# Designing a nanobody against a sensor histidine kinase

A tryptophan on a beta strand marks this site, which it shares with two prolines, an arginine and a glutamate. The target is a sensor histidine kinase from Actinomycetes, possibly a single domain of it, and the binder is a 113-residue nanobody.

Target sequence: LRAPADALEPWPPERFEIAVDDLLDAHRSLGGTVELTRSGTPVTLSGEQANALQRALQEALSNARRHAPGAPVTATLAWHDDRVQLSVRNPLASARPAGAPGGGYGLIGMRERFESLPRGGSATVQDADGWFTLRAEAGLR

Starting nanobody: QVQLQESGGGLVQAGGSLRLSCAASGNTRSLRVMGWYRQAPGKEREFVAAIIGDTSTKYADSVKGRFTISRDNAKNTVYLQMNSLKPEDTAVYYCASFTDPYWGQGTQVTVSS

The predicted pose of the binder on its target:
């Protein structure tokens, strides 16, 4: 039995949670502030799902350091029966249209990564009322 | 819905002090991360200070050592003590709730020399 070329070993929930914690710690060591709220029961993810979520969180934290230096980032990681959702929010100095090409958030590549997941997914950004929010989702079935 | 109401702004001479208050009401479940931003005329809003939980605080470099953020959980109120005020601190100061993302209406601080 051969796994597809882009499939990686599944990530048990403990491994994914460690990877999330490592990203939060890295953000804090760079002078950033982040509060993550978790809900639901984590499950095993495919390597593709785990990598997509990990990269989304990493990119969002990096962009928050550039666009809202010093300000707290607030994030949620919510596990549902049929999906896992990540949100990352930071305040804005000024409103910017969502999806600006090449603007530090890498949204085009991120959206494609989530939409290509075996159980589907999505990634969007919103710029509303002085807040920037990344929302990413991976289907679990 | 969280509602945020700032108070305590006003006119003060350089070197003086002011204490801003931000009273939160409504659904207060998401008040763990609170803070202050300010906006001077013709400039973008900038971060001033934040408090996470009871005692973890963060400050912009421009206000460190002069401003102190604190909170009174019994009153759902966040405070910004501003000492050694400079004309550069002149701005509208906004309270912010970061977890449920709300801005207050703002309070004017004017520092004259």
């Amino acid at each position: 039995l051969r796994a597809p070329a882009d499939a990686l070993e599944p990530w048990p929930p403990e491994r994914f949670e460690i990877a999330v914690d490592d990203l939060l710690d890295a953000h804090r060591s760079l002078g950033g502030t982040v509060e993550l709220t978790r809900s639901g029961t984590p499950v095993t993810l495919s390597g593709e799902q785990a990598n997509a979520l990990q990269r989304a969180l990493q990119e969002a934290l990096s962009n928050a350091r550039r666009h809202a230096p010093g300000a707290p980032v607030t994030a949620t990681l919510a596990w549902h029966d049929d999906r896992v959702q990540l949100s990352v929010r930071n305040p804005l100095a000024s409103a910017r249209p969502a999806g600006a090409p090449g603007g530090g958030y890498g949204l085009i590549g991120m959206r494609e990564r989530f939409e290509s997941l075996p159980r589907g997914g999505s990634a969007t950004v919103q710029d509303a009322d002085g807040w920037f929010t990344l929302r990413a989702e991976a289907g679990l079935r | 819905q969280v509602q945020l109401q700032e108070s305590g702004g006003g006119l003060v001479q350089a070197g003086g002090s002011l204490r801003l208050s931000c009273a939160a009401s409504g659904n207060t479940r998401s008040l763990r991360v609170m803070g202050w931003y300010r906006q001077a005329p013709g400039k973008e809003r900038e971060f001033v200070a934040a408090i996470i939980g009871d005692t973890s605080t963060k400050y912009a470099d421009s206000v460190k050592g002069r401003f102190t953020i604190s909170r009174d959980n019994a009153k759902n109120t966040v405070y910004l003590q501003m000492n050694s005020l400079k004309p550069e601190d002149t701005a509208v100061y906004y309270c912010a709730s970061f977890t449920d993302p709300y801005w207050g209406q703002g309070t004017q601080v004017t520092v004259s020399s």

All structures and outcomes here are computed, and none has been confirmed by experiment. Residues are numbered sequentially along each chain, without an antibody numbering scheme. Each design is built on the incumbent, the best design so far, and compared with it.

1. What does D100Q do in the binder's CDR3, where D100 has no steady contact with the target? The modelled interface deteriorates, so D100 stays. Q100 makes no steady contact either, and a backbone hydrogen bond between binder R45 and target A93 disappears. The local contacts do not explain this result.

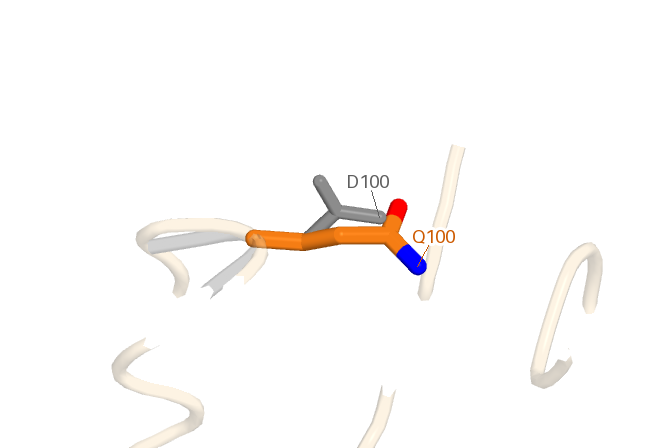
D100Q, with no target residue near enough to draw; in close-ups the old side chain is gray, the new one orange and the target's residues blue. The close-ups each come from a single predicted structure, whose polar contacts are dashed; some don't hold up in repeat predictions, and the text doesn't count them.

2. How does R32A fare in CDR1, where binder R32 forms a salt bridge with target E35? The modelled interaction is essentially unchanged, and the incumbent stands. A32 has no steady contact with the target, which suggests that the salt bridge contributes little.

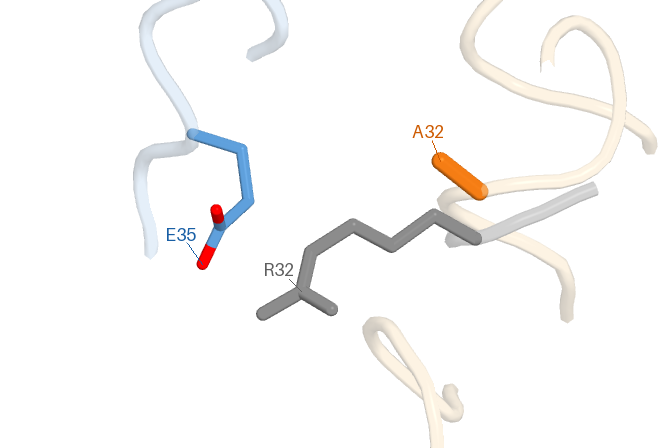
R32A beside target E35.

3. What follows from K58N in CDR2, where binder K58 hydrogen-bonds to the backbone of target G31 and rests against G70? The modelled interface improves, and this design becomes the incumbent. N58 hydrogen-bonds to the backbone of target G70, while binder I52 loses touch with target E35. A shorter, uncharged side chain probably fits more easily beside this target loop.

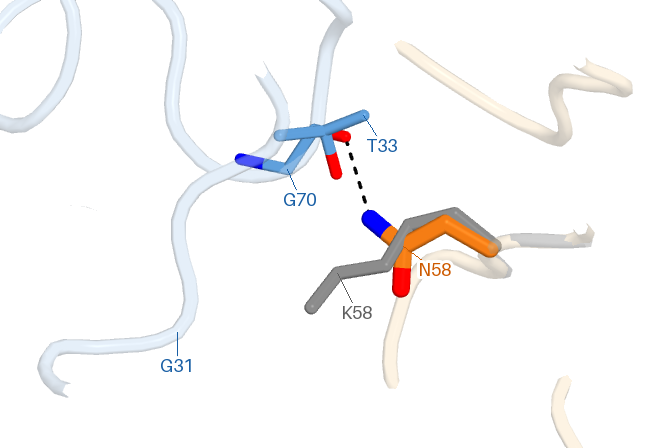
K58N with target G31, T33 and G70.

4. What happens with V33D and T99L together, when binder V33 packs against target E35, P72 and T74, and binder T99 only grazes T74 and R89? The modelled interaction gets much weaker, and neither is kept. No reliable binding arrangement emerges. An aspartate beside target E35 could be repelled, but the two substitutions cannot be judged separately.

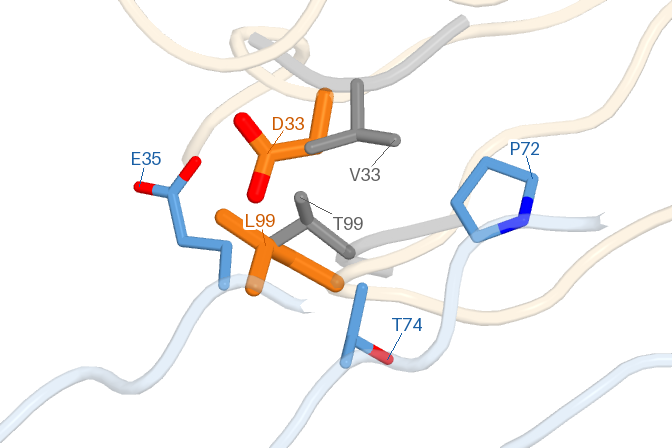
V33D and T99L with target E35, P72 and T74.

5. What about T99D alone, at that CDR3 position lightly touching target T74 and R89? The modelled interface deteriorates, and T99 remains. D99 makes a backbone hydrogen bond to target R89, but no salt bridge. Binder E44 and I52 gain contact with target S94 and E35 respectively, while binder Y37 loses target A71. These mixed shifts offer no clear explanation.

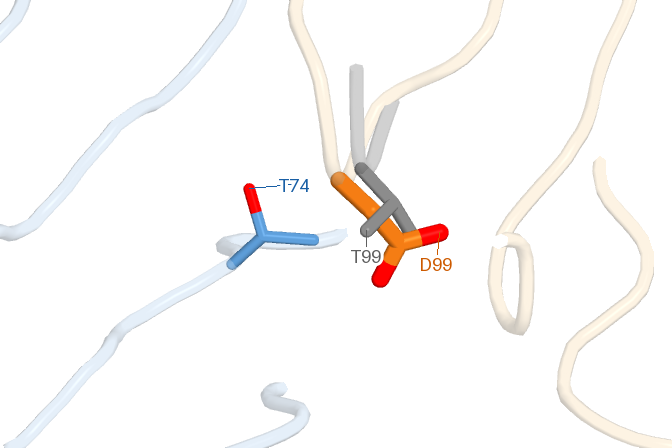
T99D beside target T74.

6. How do A50H and Y102D fare, given that binder A50 sits against target P72 and binder Y102 just brushes target W131? The modelled interface deteriorates sharply, leaving the incumbent in place. The nanobody cannot be positioned with confidence. Histidine may be too bulky for alanine's space, though the new charge at 102 could also be responsible.

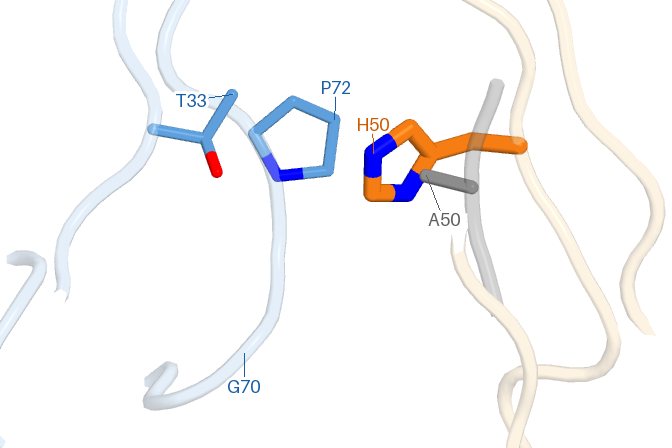
A50H with target T33, G70 and P72.

7. What comes of R32K with P101G, where binder R32 packs and pairs with target E35, and binder P101 lies against target R89 and W131? The modelled interaction gets stronger, and both substitutions enter the incumbent. K32 keeps the packing and the salt bridge, G101 forms a backbone hydrogen bond to target W131, and binder I52 touches E35 again. Glycine has the backbone NH and flexibility that proline lacks, which may let CDR3 settle against the strand. Neither substitution is tested alone, so the credit belongs to the pair.

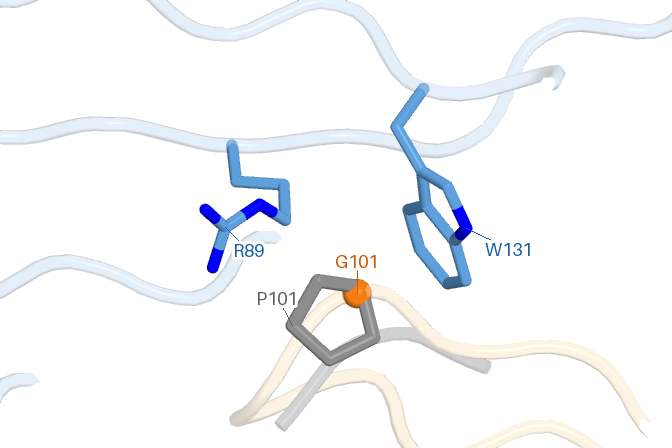
P101G with target R89 and W131.

8. What do A50G and F98M do, when binder A50 touches target P72, and binder F98 packs against P72, P91 and W131 with a backbone hydrogen bond to T74? The modelled interaction becomes far weaker, and both are dropped. G50 has no steady contact, while M98 keeps all of phenylalanine's partners. The missing methyl group, the missing aromatic ring or both may loosen the packing around target P72.

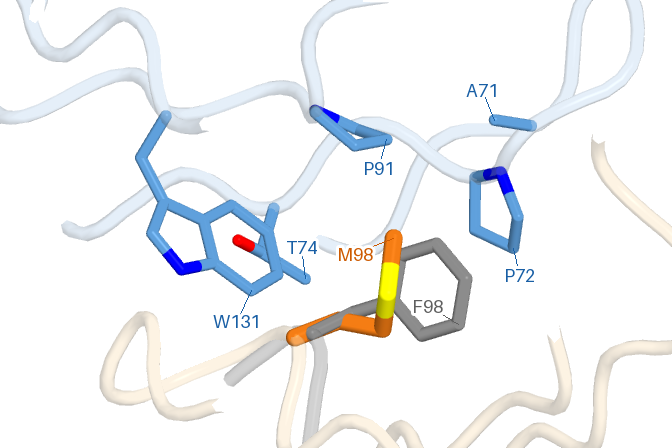
F98M with target A71, P72, T74, P91 and W131.

9. What is the effect of G101K, where binder G101 makes a backbone hydrogen bond to target W131? The modelled interface deteriorates greatly, so glycine stays. K101 retains that bond and packs against target R89 and W131, but brings its positive charge close to target R89 and R135. Binder I52 also loses target E35, and binder N58 loses a hydrogen bond to target T33. Repulsion from the arginines probably outweighs the added packing.

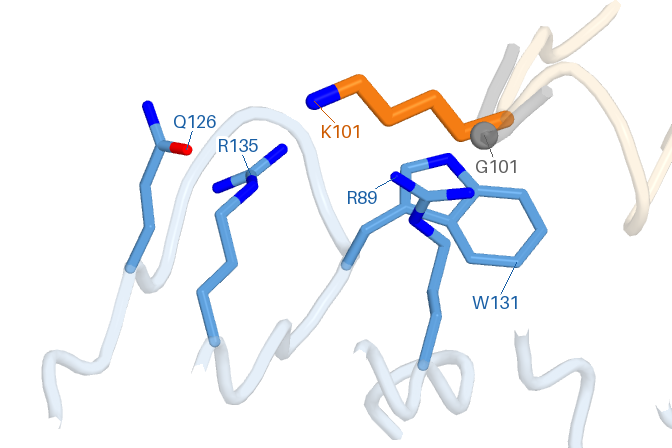
G101K with target R89, Q126, W131 and R135.

10. How does N58D with F98L turn out, given binder N58's hydrogen bonds to target T33 and G70, and binder F98's place against target P72, P91 and W131? The modelled interaction weakens severely, and the incumbent holds. No dependable complex is predicted. Aspartate lacks asparagine's side-chain hydrogen bond donor and leucine lacks a flat ring, so either could be the cause.

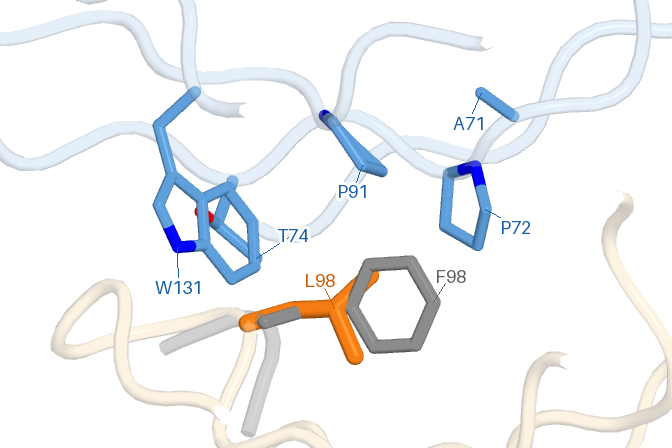
F98L with target A71, P72, T74, P91 and W131.

11. What does F98P do alone, at the binder residue that packs on those three target rings and bonds through its backbone to target T74? The modelled interface is much worse, and F98 is retained. The variant has no trustworthy placement on the target. Proline removes both the aromatic ring and the backbone NH, and probably distorts CDR3 too.

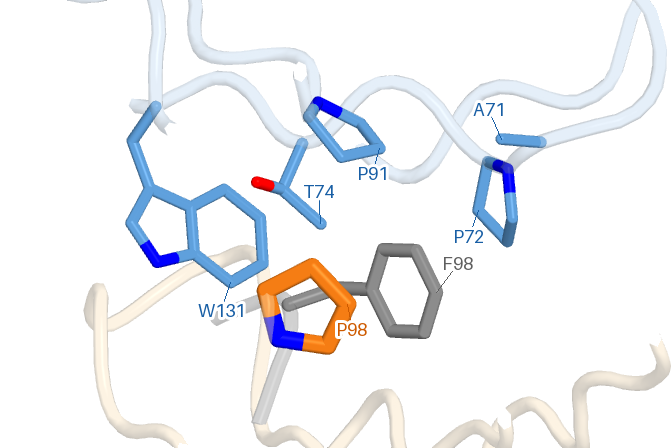
F98P, laid onto the earlier design's pose, with target A71, P72, T74, P91 and W131.

12. Where does N58L lead, when binder N58 hydrogen-bonds to target T33 and the backbone of G70? The modelled interaction holds about level, and N58 stays. L58 packs against target T33 and P72 instead. Nonpolar contact from a neutral side chain of similar size apparently makes up for the hydrogen bonds.

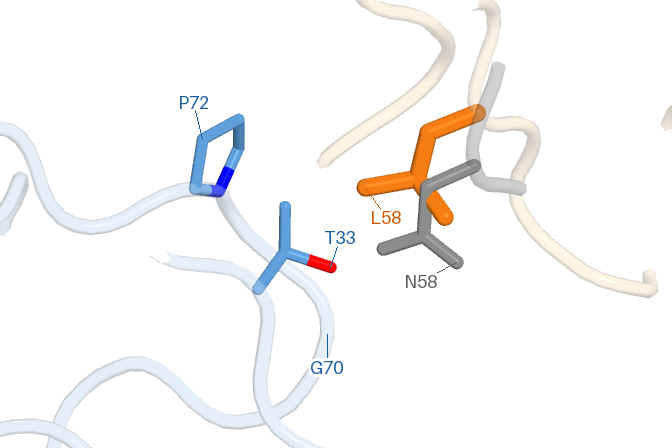
N58L with target T33, G70 and P72.

13. What results from F98D, again at the binder ring that meets target P72, P91 and W131? The modelled interaction gets far weaker, and the substitution is discarded. The prediction finds no convincing way to seat the nanobody. A carboxylate would probably give up its surrounding water in this nonpolar patch and gain little in return.

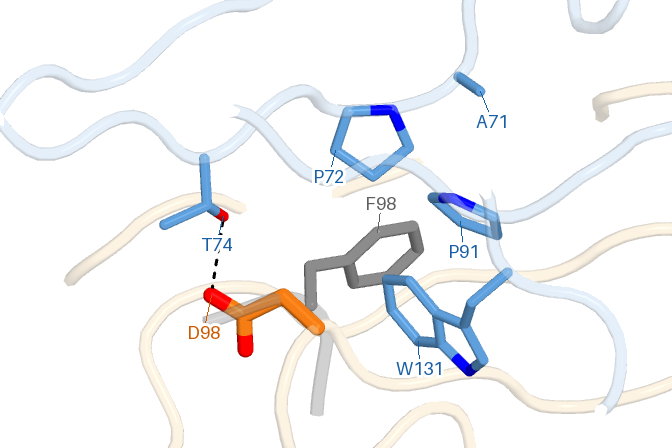
F98D with target A71, P72, T74, P91 and W131.

14. How do I52Y and G101V fare, where binder I52 leans on target E35 and binder G101 bonds through its backbone to target W131? The modelled interface deteriorates heavily, so neither carries forward. The binding arrangement is too uncertain to read. Both add bulk, and branched valine also restricts the backbone, but their effects cannot be separated.

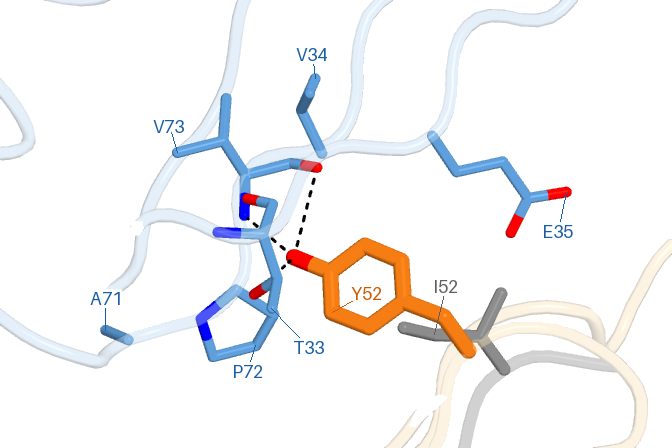
I52Y with target T33, V34, E35, A71, P72 and V73.

15. What does K32H do, given that binder K32 packs against target E35 and forms a salt bridge with it? There is no appreciable change in the modelled interface, and K32 remains. H32 makes only glancing contact with E35. As with alanine earlier, the salt bridge appears dispensable.

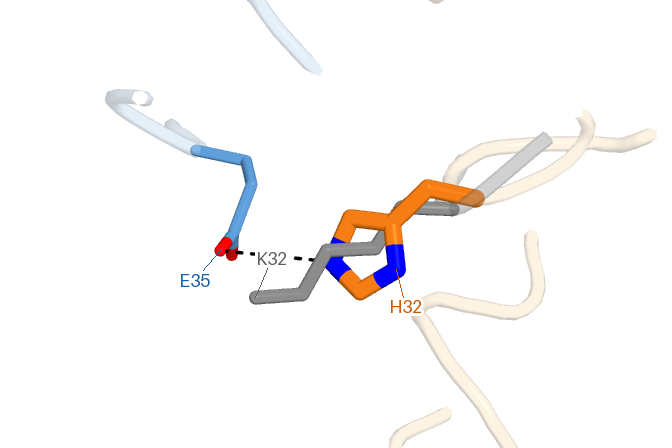
K32H beside target E35.

16. What happens with T99H, where binder T99 now makes a backbone hydrogen bond to target R89? The modelled interaction stays much the same, as does the incumbent. H99 keeps the bond and adds packing against target T74. However, binder R29 comes near the like-charged target R89, binder Y37 loses target A71, and binder N58 loses its bond to target T33. The gains and losses may cancel.

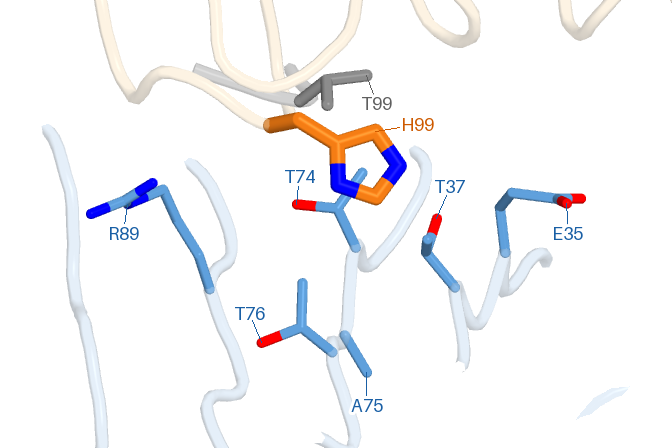
T99H with target E35, T37, T74, A75, T76 and R89.

17. What comes of K32R with F98W, when binder K32 pairs with target E35, and binder F98 packs on target P72, P91 and W131 and bonds to T74? The modelled interface deteriorates, and both are set aside. R32 keeps the salt bridge but not the packing. W98 touches all four of phenylalanine's partners, trading the T74 hydrogen bond for bonds with target P72 and R89, and binder I52 gains contact with P72. Since position 32 tolerates other changes, an oversized ring displacing CDR3 is the likelier cause, though it is not isolated.

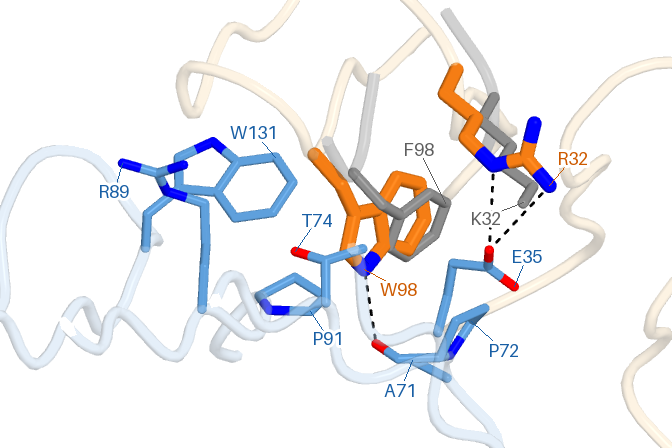
F98W and K32R with target E35, A71, P72, T74, R89, P91 and W131.

18. How does T99P fare, at the binder residue whose backbone hydrogen-bonds to target R89? The modelled interaction becomes much weaker, and T99 stays. No credible placement is found. Proline's rigid ring and missing NH probably prevent CDR3 from lying along the target strand.

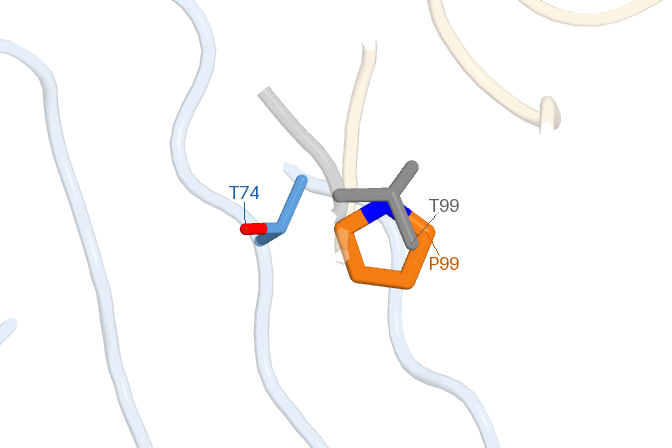
T99P beside target T74.

The best design overall is design 7, which carries R32K, K58N and P101G. Its modelled interaction is far stronger than that of the starting nanobody, and its predicted interface is moderately confident.

Final nanobody: QVQLQESGGGLVQAGGSLRLSCAASGNTRSLKVMGWYRQAPGKEREFVAAIIGDTSTNYADSVKGRFTISRDNAKNTVYLQMNSLKPEDTAVYYCASFTDGYWGQGTQVTVSS

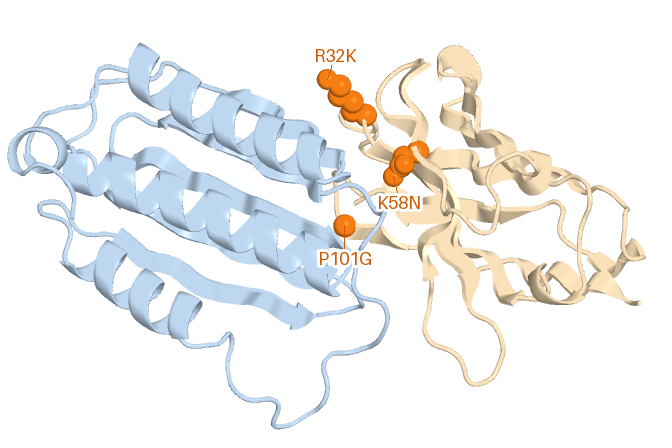
The final complex, with the target pale blue, the binder pale orange and the side chains that differ from the start as orange spheres.

The predictions favor a binder that covers the nonpolar rings of target P72, P91 and W131. Phenylalanine at binder position 98 touches all three, and every design that replaces it fares worse, although only proline and aspartate are tested alone. Binder V33, Y37, F47, A50 and W103 surround this patch. Framework E44 and R45 reach the target loop at A93, though the framework residues are never varied.

Binder positions 98, 99 and 101 make backbone hydrogen bonds to target T74, R89 and W131. Here the predictions favor threonine or histidine at 99, the original aspartate over glutamine at 100, and glycine at 101. Position 58 does best with a medium-sized neutral side chain, either asparagine or leucine, while position 32 appears not to need its salt bridge.

The predictions argue against proline at 98 or 99, aspartate at either position, and a positive charge at 101 near target R89 and R135. Changes at binder positions 33, 50, 52 and 102 fare badly too, but only as parts of pairs, so their individual needs remain open.